Interviewer: The target is a Roadblock/LAMTOR2 domain-containing protein from a Candidatus Manganitrophaceae bacterium, possibly just one domain of it: MSQMNDACRKVLESVGNALACGVFDLERKQALEIVHVPEFSDVQQEMITRAIMNLFRGINAKLLANRAHEQIGKPVMKEKGFREIQMAFEENFYFSKTIKNGNAALILVTKENTNIGMAWVQLKSVIPIVEPLIP

The starting design is a 75-residue minibinder: DLEDFLDEFLNAALAFLLGDDDDPDLVVVAEDKDGKKVKSVPFTPGDFDRDDLDGSSGRVTFTDEDDNRFTVKRR

The two are predicted to dock like this:
Amino acid sequence: MSQMNDACRKVLESVGNALACGVFDLERKQALEIVHVPEFSDVQQEMITRAIMNLFRGINAKLLANRAHEQIGKPVMKEKGFREIQMAFEENFYFSKTIKNGNAALILVTKENTNIGMAWVQLKSVIPIVEPLIP
Amino acid sequence: DLEDFLDEFLNAALAFLLGDDDDPDLVVVAEDKDGKKVKSVPFTPGDFDRDDLDGSSGRVTFTDEDDNRFTVKRR
């Protein structure tokens, strides 16, 4: 198994109620690695891949970011958008963070009874391992 | 579907920031890097399908490059 796979699996195994952990190339719009529990289906994997691209690179996310910056008196956000996104949707938590200067992203999906602070700590702990492996 | 939820949620947040509402169900809270709230305004549910928002908390928090946070949530 690759070093990237090992890192994602470590997060999956270290975070209680974790369902999936993955690394995404935002430039090429593809998953580099997704590690998940058996119950996390191929359909869910496709939805997460498309959602991540939409959140970090979609036109609506860029418009929202620019508008939010205007309301706090900040210049227009750079094209790479948000740095971190945390969601609660349909009994799941989603934790995502850009890495490699916004060119890639980590994501962790959990059930909603997860310790949020621990989830972020574990997800961020693998950045030094994963970031150098991204093409 | 999660992608449909995100598209609808982001469109609704954008409508909110444009001030386009009658009686919004959602709010956007903006906080700077020190946690000081700098904006809170009502949100217009707009012209998106609301079915994807029922049955869950429907909360999304975005953090930008300067650690400003924008939380979209129900009232």
């Amino acid at each position: 198994m690759s070093q990237m796979n090992d890192a994602c699996r470590k997060v999956l195994e270290s975070v209680g109620n974790a369902l999936a952990c993955g690394v995404f190339d935002l430039e090429r719009k593809q998953a580099l690695e997704i590690v998940h529990v058996p119950e996390f289906s191929d359909v869910q994997q496709e939805m997460i891949t498309r959602a991540i691209m939409n959140l970090f690179r979609g036109i609506n996310a860029k418009l929202l970011a620019n508008r939010a910056h205007e309301q706090i008196g900040k210049p227009v956000m750079k094209e790479k958008g948000f740095r971190e996104i945390q969601m609660a949707f349909e009994e799941n938590f989603y934790f995502s963070k850009t890495i490699k200067n916004g060119n890639a992203a980590l994501i962790l999906v959990t059930k909603e009874n997860t310790n949020i602070g621990m989830a972020w700590v574990q997800l961020k702990s693998v950045i030094p391992i994963v970031e150098p492996l991204i093409p | 579907d999660l992608e449909d939820f995100l598209d609808e949620f982001l469109n609704a947040a954008l409508a909110f920031l444009l001030g386009d509402d009658d009686d919004p169900d959602l709010v956007v809270v903006a906080e700077d890097k020190d946690g000081k709230k700098v904006k809170s305004v009502p949100f217009t549910p707009g012209d998106f399908d609301r079915d994807d928002l029922d049955g869950s908390s429907g909360r999304v928090t975005f953090t930008d490059e300067d650690d400003n946070r924008f939380t979209v949530k129900r009232r």

What does the site look like?

Designer: It combines helical surface, including target M47, A51, L64, A68 and I72, with a strand running from R83 to F89 and nearby loops. Every structure and outcome here is computed, with nothing measured in a lab. The starting binder has no reliable placement, so its contacts are unknown.

Interviewer: The first candidate swaps binder residues in the helix and a loop: L2->Y + S56->M. What happens?

Designer: Predicted binding is about the same. The placement stays uncertain, so the start remains our baseline, the best design so far.

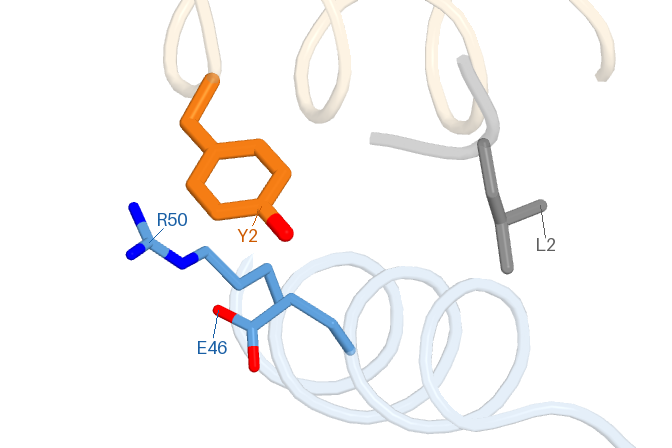
L2->Y near target E46 and R50, with the old binder overlaid on the new pose, the old side chain gray, the new one orange and target residues blue. Here and below, any dashes link polar atoms that lie close in one sampled model; the description keeps to bonds found in a majority of the models.

Interviewer: What about F5->R + S56->A + V60->R, in the helix, a loop and the third strand?

Designer: Predicted affinity falls. Trading two hydrophobic side chains for charged ones could be costly, but there are no dependable contacts to confirm that.

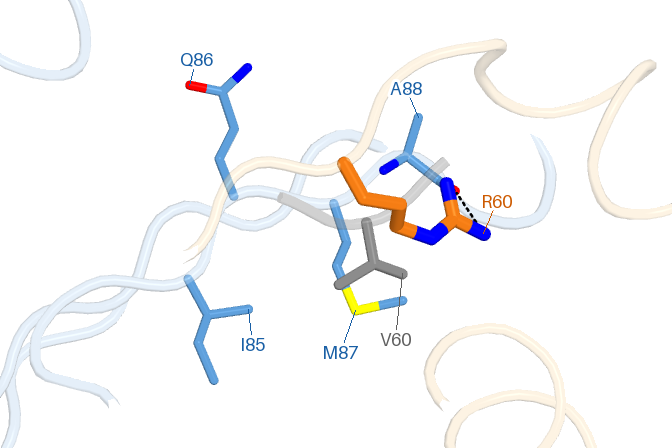
V60->R beside target I85, Q86, M87 and A88.

Interviewer: And G58->V + D64->Y, both in the third strand?

Designer: Binding is predicted to be weaker. The binder still has no settled position, so the cause is unclear.

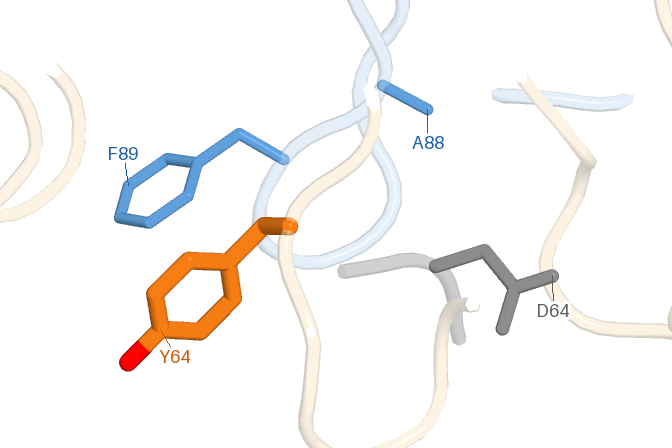
D64->Y near target A88 and F89, with the old binder overlaid on the new pose.

Interviewer: In the same strand, how does G58->L + F62->I fare?

Designer: It lowers predicted affinity, again without a trustworthy pose. Both candidates that replace G58 lose ground, but neither isolates that swap.

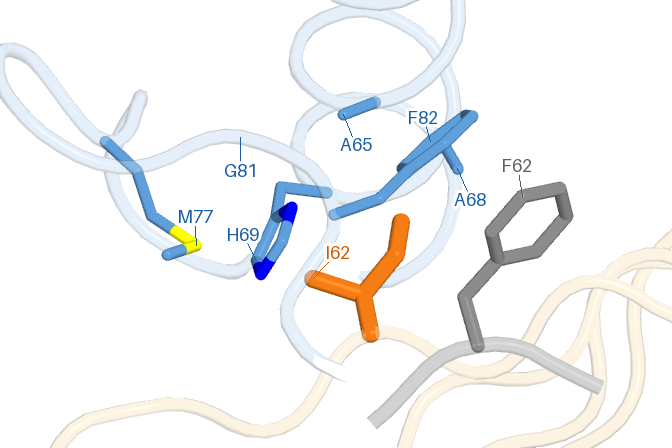
F62->I near target A68, H69 and F82, with the old binder overlaid on the new pose.

Interviewer: Take L6->F + L10->Y in the helix + N68->D in the fourth strand.

Designer: Predicted binding hardly moves. Adding aromatic rings to the helix leaves the placement unresolved.

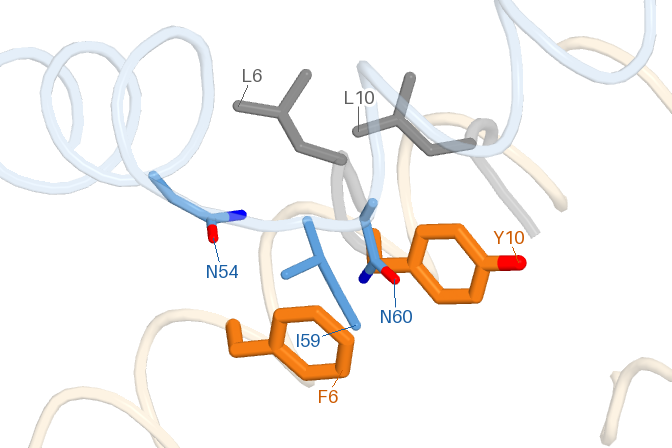
L6->F + L10->Y near target N54, I59 and N60, with the old binder overlaid on the new pose.

Interviewer: What of V41->T + E65->D in loops + D67->W in the fourth strand?

Designer: Modelled binding is weaker, with no reliable contacts to explain why.

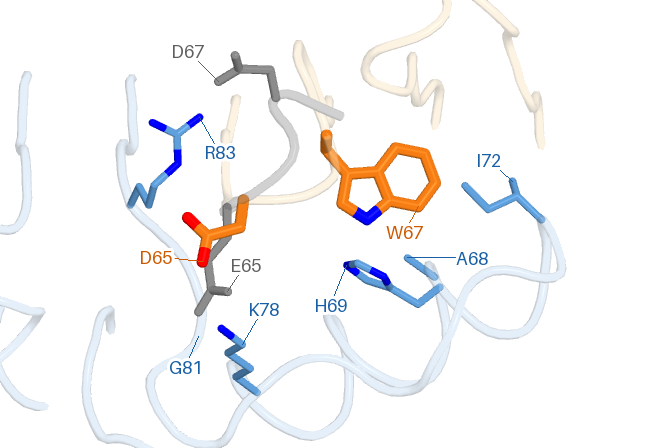
E65->D + D67->W near target H69, I72 and R83.

Interviewer: D7->N alone removes a negative charge from the helix. What follows?

Designer: Predicted affinity is essentially unchanged, and the pose remains doubtful.

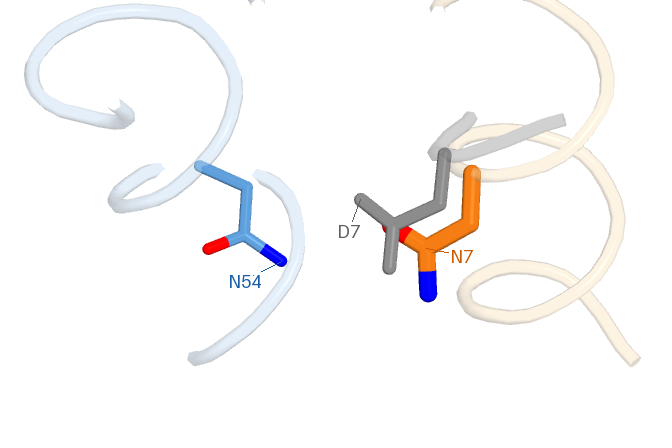
D7->N beside target N54.

Interviewer: How about D1->S + S56->A, both in loops?

Designer: These small side chains leave predicted binding level and the position undecided.

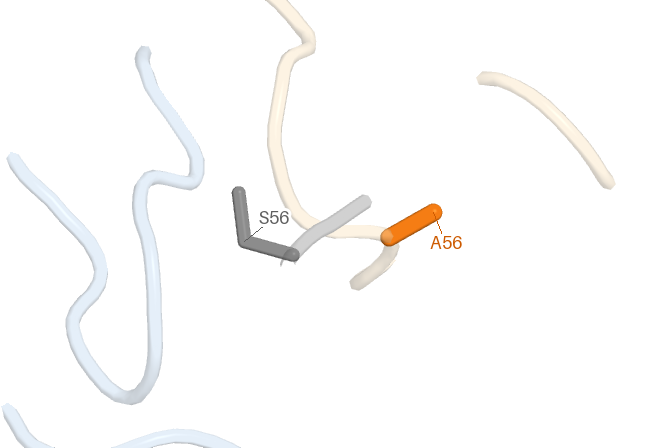
S56->A, with the old binder overlaid on the new pose and no target residue close enough to draw.

Interviewer: And N68->D by itself?

Designer: Computed affinity stays about where it is. With the binder still unplaced, that says little about what this position needs.

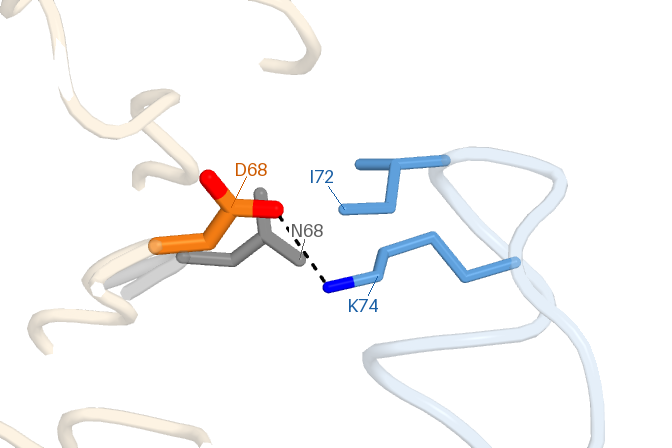
N68->D near target I72 and K74.

Interviewer: Next is E3->L in the helix + F70->I in the fourth strand, neither with known contacts.

Designer: Predicted binding is stronger, and a credible pose appears. Binder L3 rests against target R50 and A51, while I70 meets target A68 and F82. Leucine may suit that helical surface better than a charged glutamate, and isoleucine may fit more easily than a ring, though their effects can't be separated. This becomes the baseline.

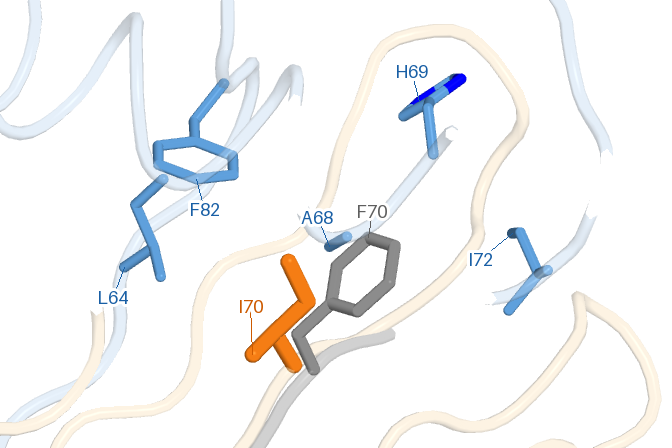
F70->I among target L64, A68, H69, I72 and F82.

Interviewer: Consider D64->L + D66->Q + D67->W. What do those aspartates touch?

Designer: Binder D64 hydrogen-bonds to target H69, contacts M77 and makes a backbone hydrogen bond with R83. D66 grazes target H69, and D67 forms a salt bridge with target R83. After the swaps, predicted affinity falls and the pose becomes unreliable. Losing the side-chain hydrogen bond and the salt bridge is a plausible cause.

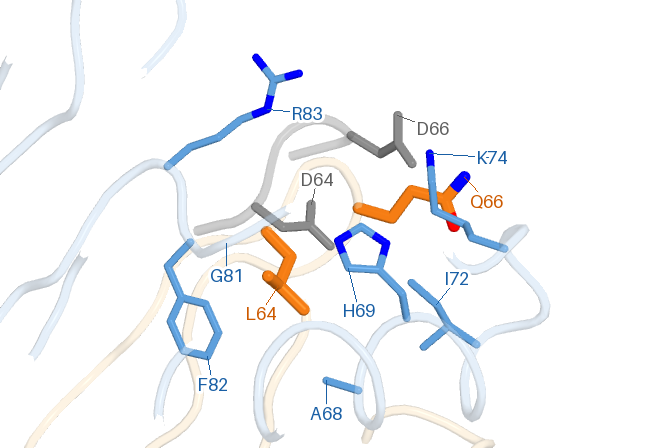
D64->L + D66->Q near target H69, K74 and R83.

Interviewer: What about D1->Y + L18->F + V38->G? Those residues lie against target M47, R67 and I72, respectively.

Designer: The prediction is weaker binding, with no clear placement. Glycine removes a hydrophobic contact and may loosen the binder's second strand, but either new ring could also be responsible.

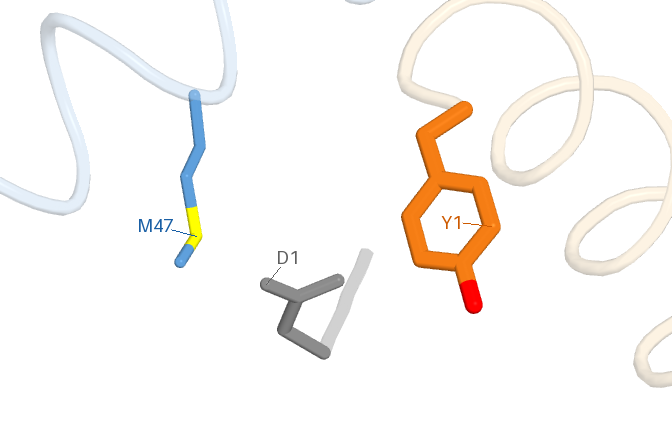
D1->Y near target M47, with the variant overlaid on the earlier design's pose.

Interviewer: Then D66->W + N68->I, where D66 brushes target H69 and N68 leans on target I72?

Designer: Predicted affinity drops, and the pose is again in doubt. This edge of the binder may prefer small polar residues, although those light contacts don't establish it.

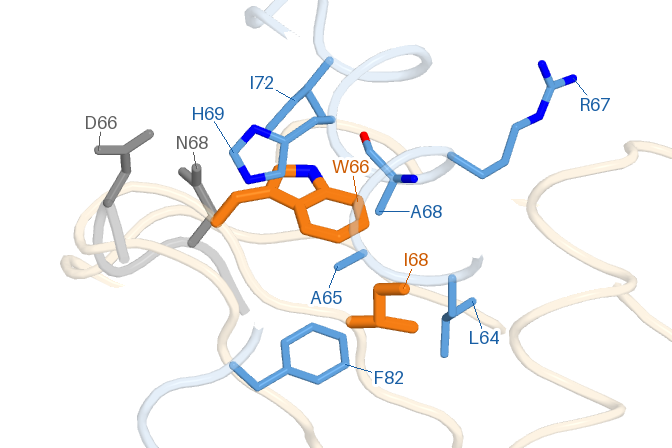
D66->W + N68->I near target A68, H69 and I72, with the variant overlaid on the earlier design's pose.

Interviewer: Try L3->W + A13->V + R59->A. Binder L3 touches target R50 and A51, A13 touches target L64, and R59 pairs its backbone with target A88.

Designer: There is little change in predicted binding. W3 lies against target R50 and N54, V13 still meets L64, and A59 keeps the backbone bond, which needs no particular side chain. Some hydrophobic contacts elsewhere disappear, including binder I70 with target F82. The baseline stands.

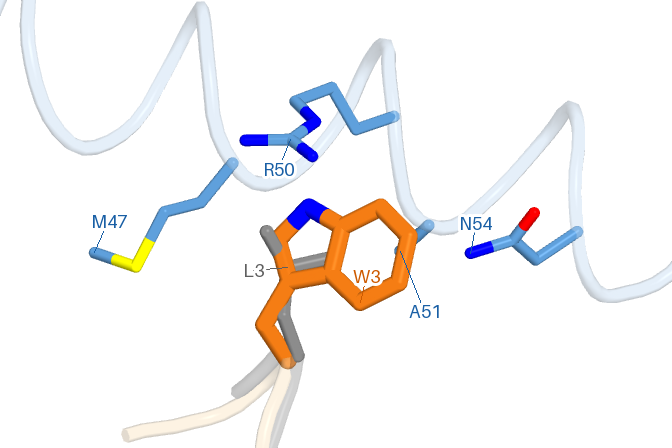
L3->W beside target M47, R50, A51 and N54.

Interviewer: What does A30->L do? That alanine, in the first strand, only just reaches target I72.

Designer: Predicted affinity rises sharply. L30 now nestles against target A68, Q71 and I72, probably filling space that alanine leaves open beside that helix. The gain comes even though binder L2 loses target A51 and binder D54 approaches the like-charged target E112. This single swap joins the baseline.

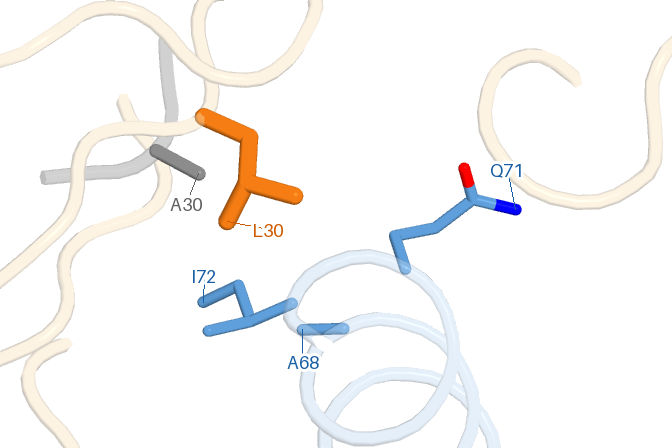
A30->L against target A68, Q71 and I72.

Interviewer: Now L6->I + R59->Y + V60->I. Binder L6 contacts target A51, L55 and M87, R59 has its backbone bond to A88, and V60 sits on M87.

Designer: Binding is predicted to be stronger. I6 and I60 keep the same partners. Y59 retains the backbone bond, hydrogen-bonds to target Q86 and lies along Q86, M87 and A88. Binder G58 also pairs with target A88, and D54 trades its proximity to target E112 for contact with I116. Better pairing between the strands may explain the gain, but no swap is isolated. All three carry forward.

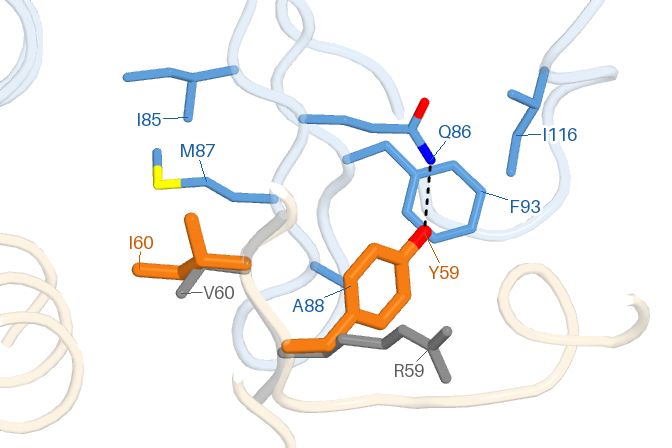
R59->Y + V60->I near target Q86, M87, A88 and I116.

Interviewer: And F16->M + T61->I? Helix residue F16 has no consistent target partner, while T61 pairs its backbone with target Q86.

Designer: Predicted affinity holds roughly steady, so the baseline stays. M16 also lacks a lasting contact. I61 keeps the backbone bond and adds contact with target Q86, perhaps offset by losses elsewhere, including the bond from binder G58 to target A88.

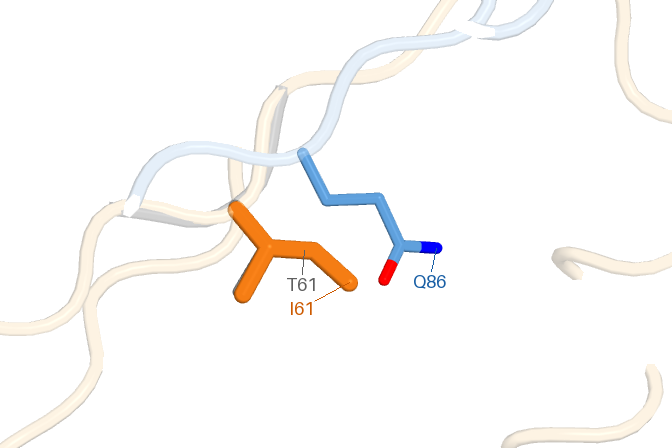
T61->I beside target Q86.

Interviewer: How about T61->N + T63->R + E65->Y? T61 has that Q86 bond, T63 pairs with the target backbone at R83 and E84 and touches E84, and E65 rests on target R83.

Designer: Modelled binding is much the same, and these aren't kept. The backbone bonds all survive. Y65 contacts target K80, F82 and R83 and hydrogen-bonds to T98, but binder R63 puts a positive charge near target R83. Those effects may cancel.

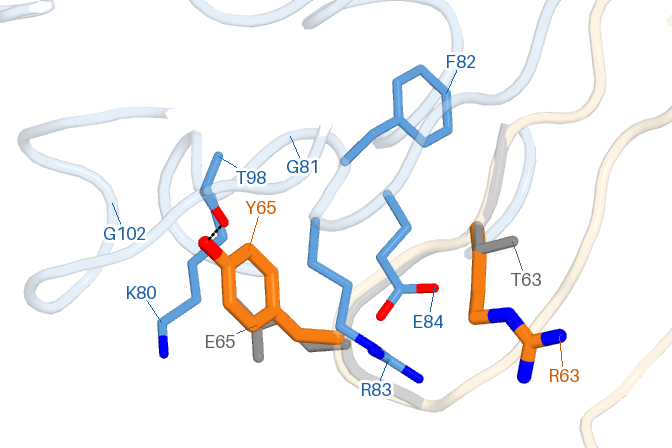
T63->R + E65->Y near target K80, F82, R83, E84 and T98.

Interviewer: What happens with D66->L + N68->W? In this baseline, D66 forms a salt bridge with target K74, and N68 touches target I72.

Designer: Predicted binding is weaker. L66 meets target H69 and I72, and W68 also lies on I72, but the salt bridge is gone. Binder L30 loses target A68 and I72, and V38 loses I72 too, despite some new contacts for L17 and D64. The larger side chains may be displacing more useful ones.

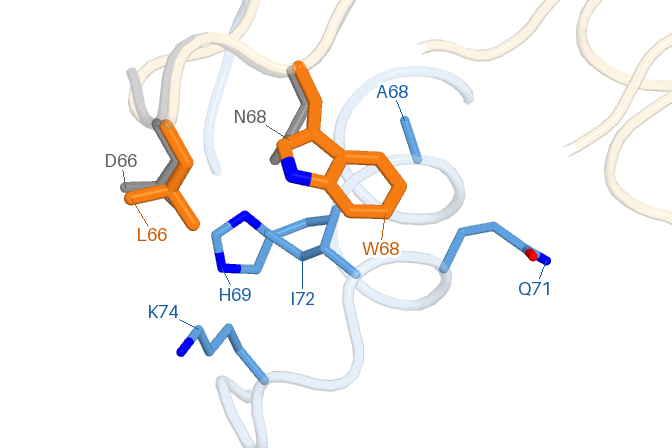
D66->L + N68->W near target H69, I72 and K74.

Interviewer: Which design comes out best overall?

Designer: The one carrying E3->L + L6->I + A30->L + R59->Y + V60->I + F70->I. Its predicted binding is far stronger than the start's, and its interface is modelled with confidence.

Its sequence is: DLLDFIDEFLNAALAFLLGDDDDPDLVVVLEDKDGKKVKSVPFTPGDFDRDDLDGSSGYITFTDEDDNRITVKRR

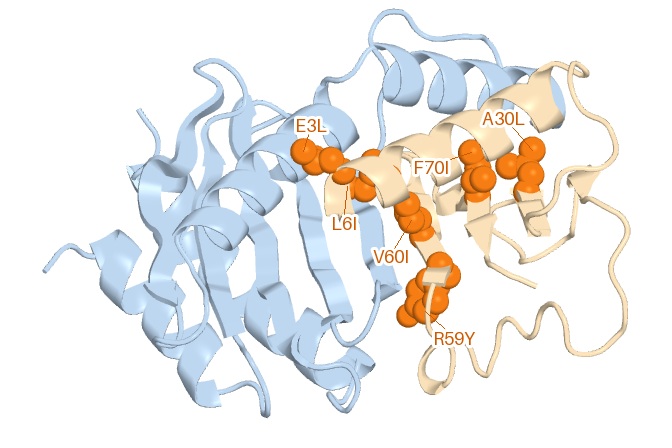
The whole final complex, with the target pale blue, the binder pale orange and side chains that differ from the start as orange spheres.

Interviewer: So what does this target want from a binder?

Designer: The predictions favor broad hydrophobic contact beside a paired strand. On the binder's helix, L2, L3, F5 and I6 cover the patch around target M47, A51, M87 and F89, while A13, L14 and L17 meet target L64 or A68. Binder F62 and I70 add nonpolar contact with target L64 and F82. The clearest single lesson is leucine rather than alanine at binder position 30, against target A68, Q71 and I72.

Binder residues 58 to 63 pair with the target strand from R83 to A88. Those bonds come from the backbone, and position 61 accepts threonine, isoleucine or asparagine. Tyrosine at 59 adds a hydrogen bond to target Q86, and isoleucine at 60 covers M87.

At the neighboring turn, the predictions favor keeping binder D64, D66 and D67 for target H69, K74 and R83, respectively. They argue against replacing those aspartates or crowding positions 66 and 68 with large hydrophobic side chains, though that evidence comes from combined swaps.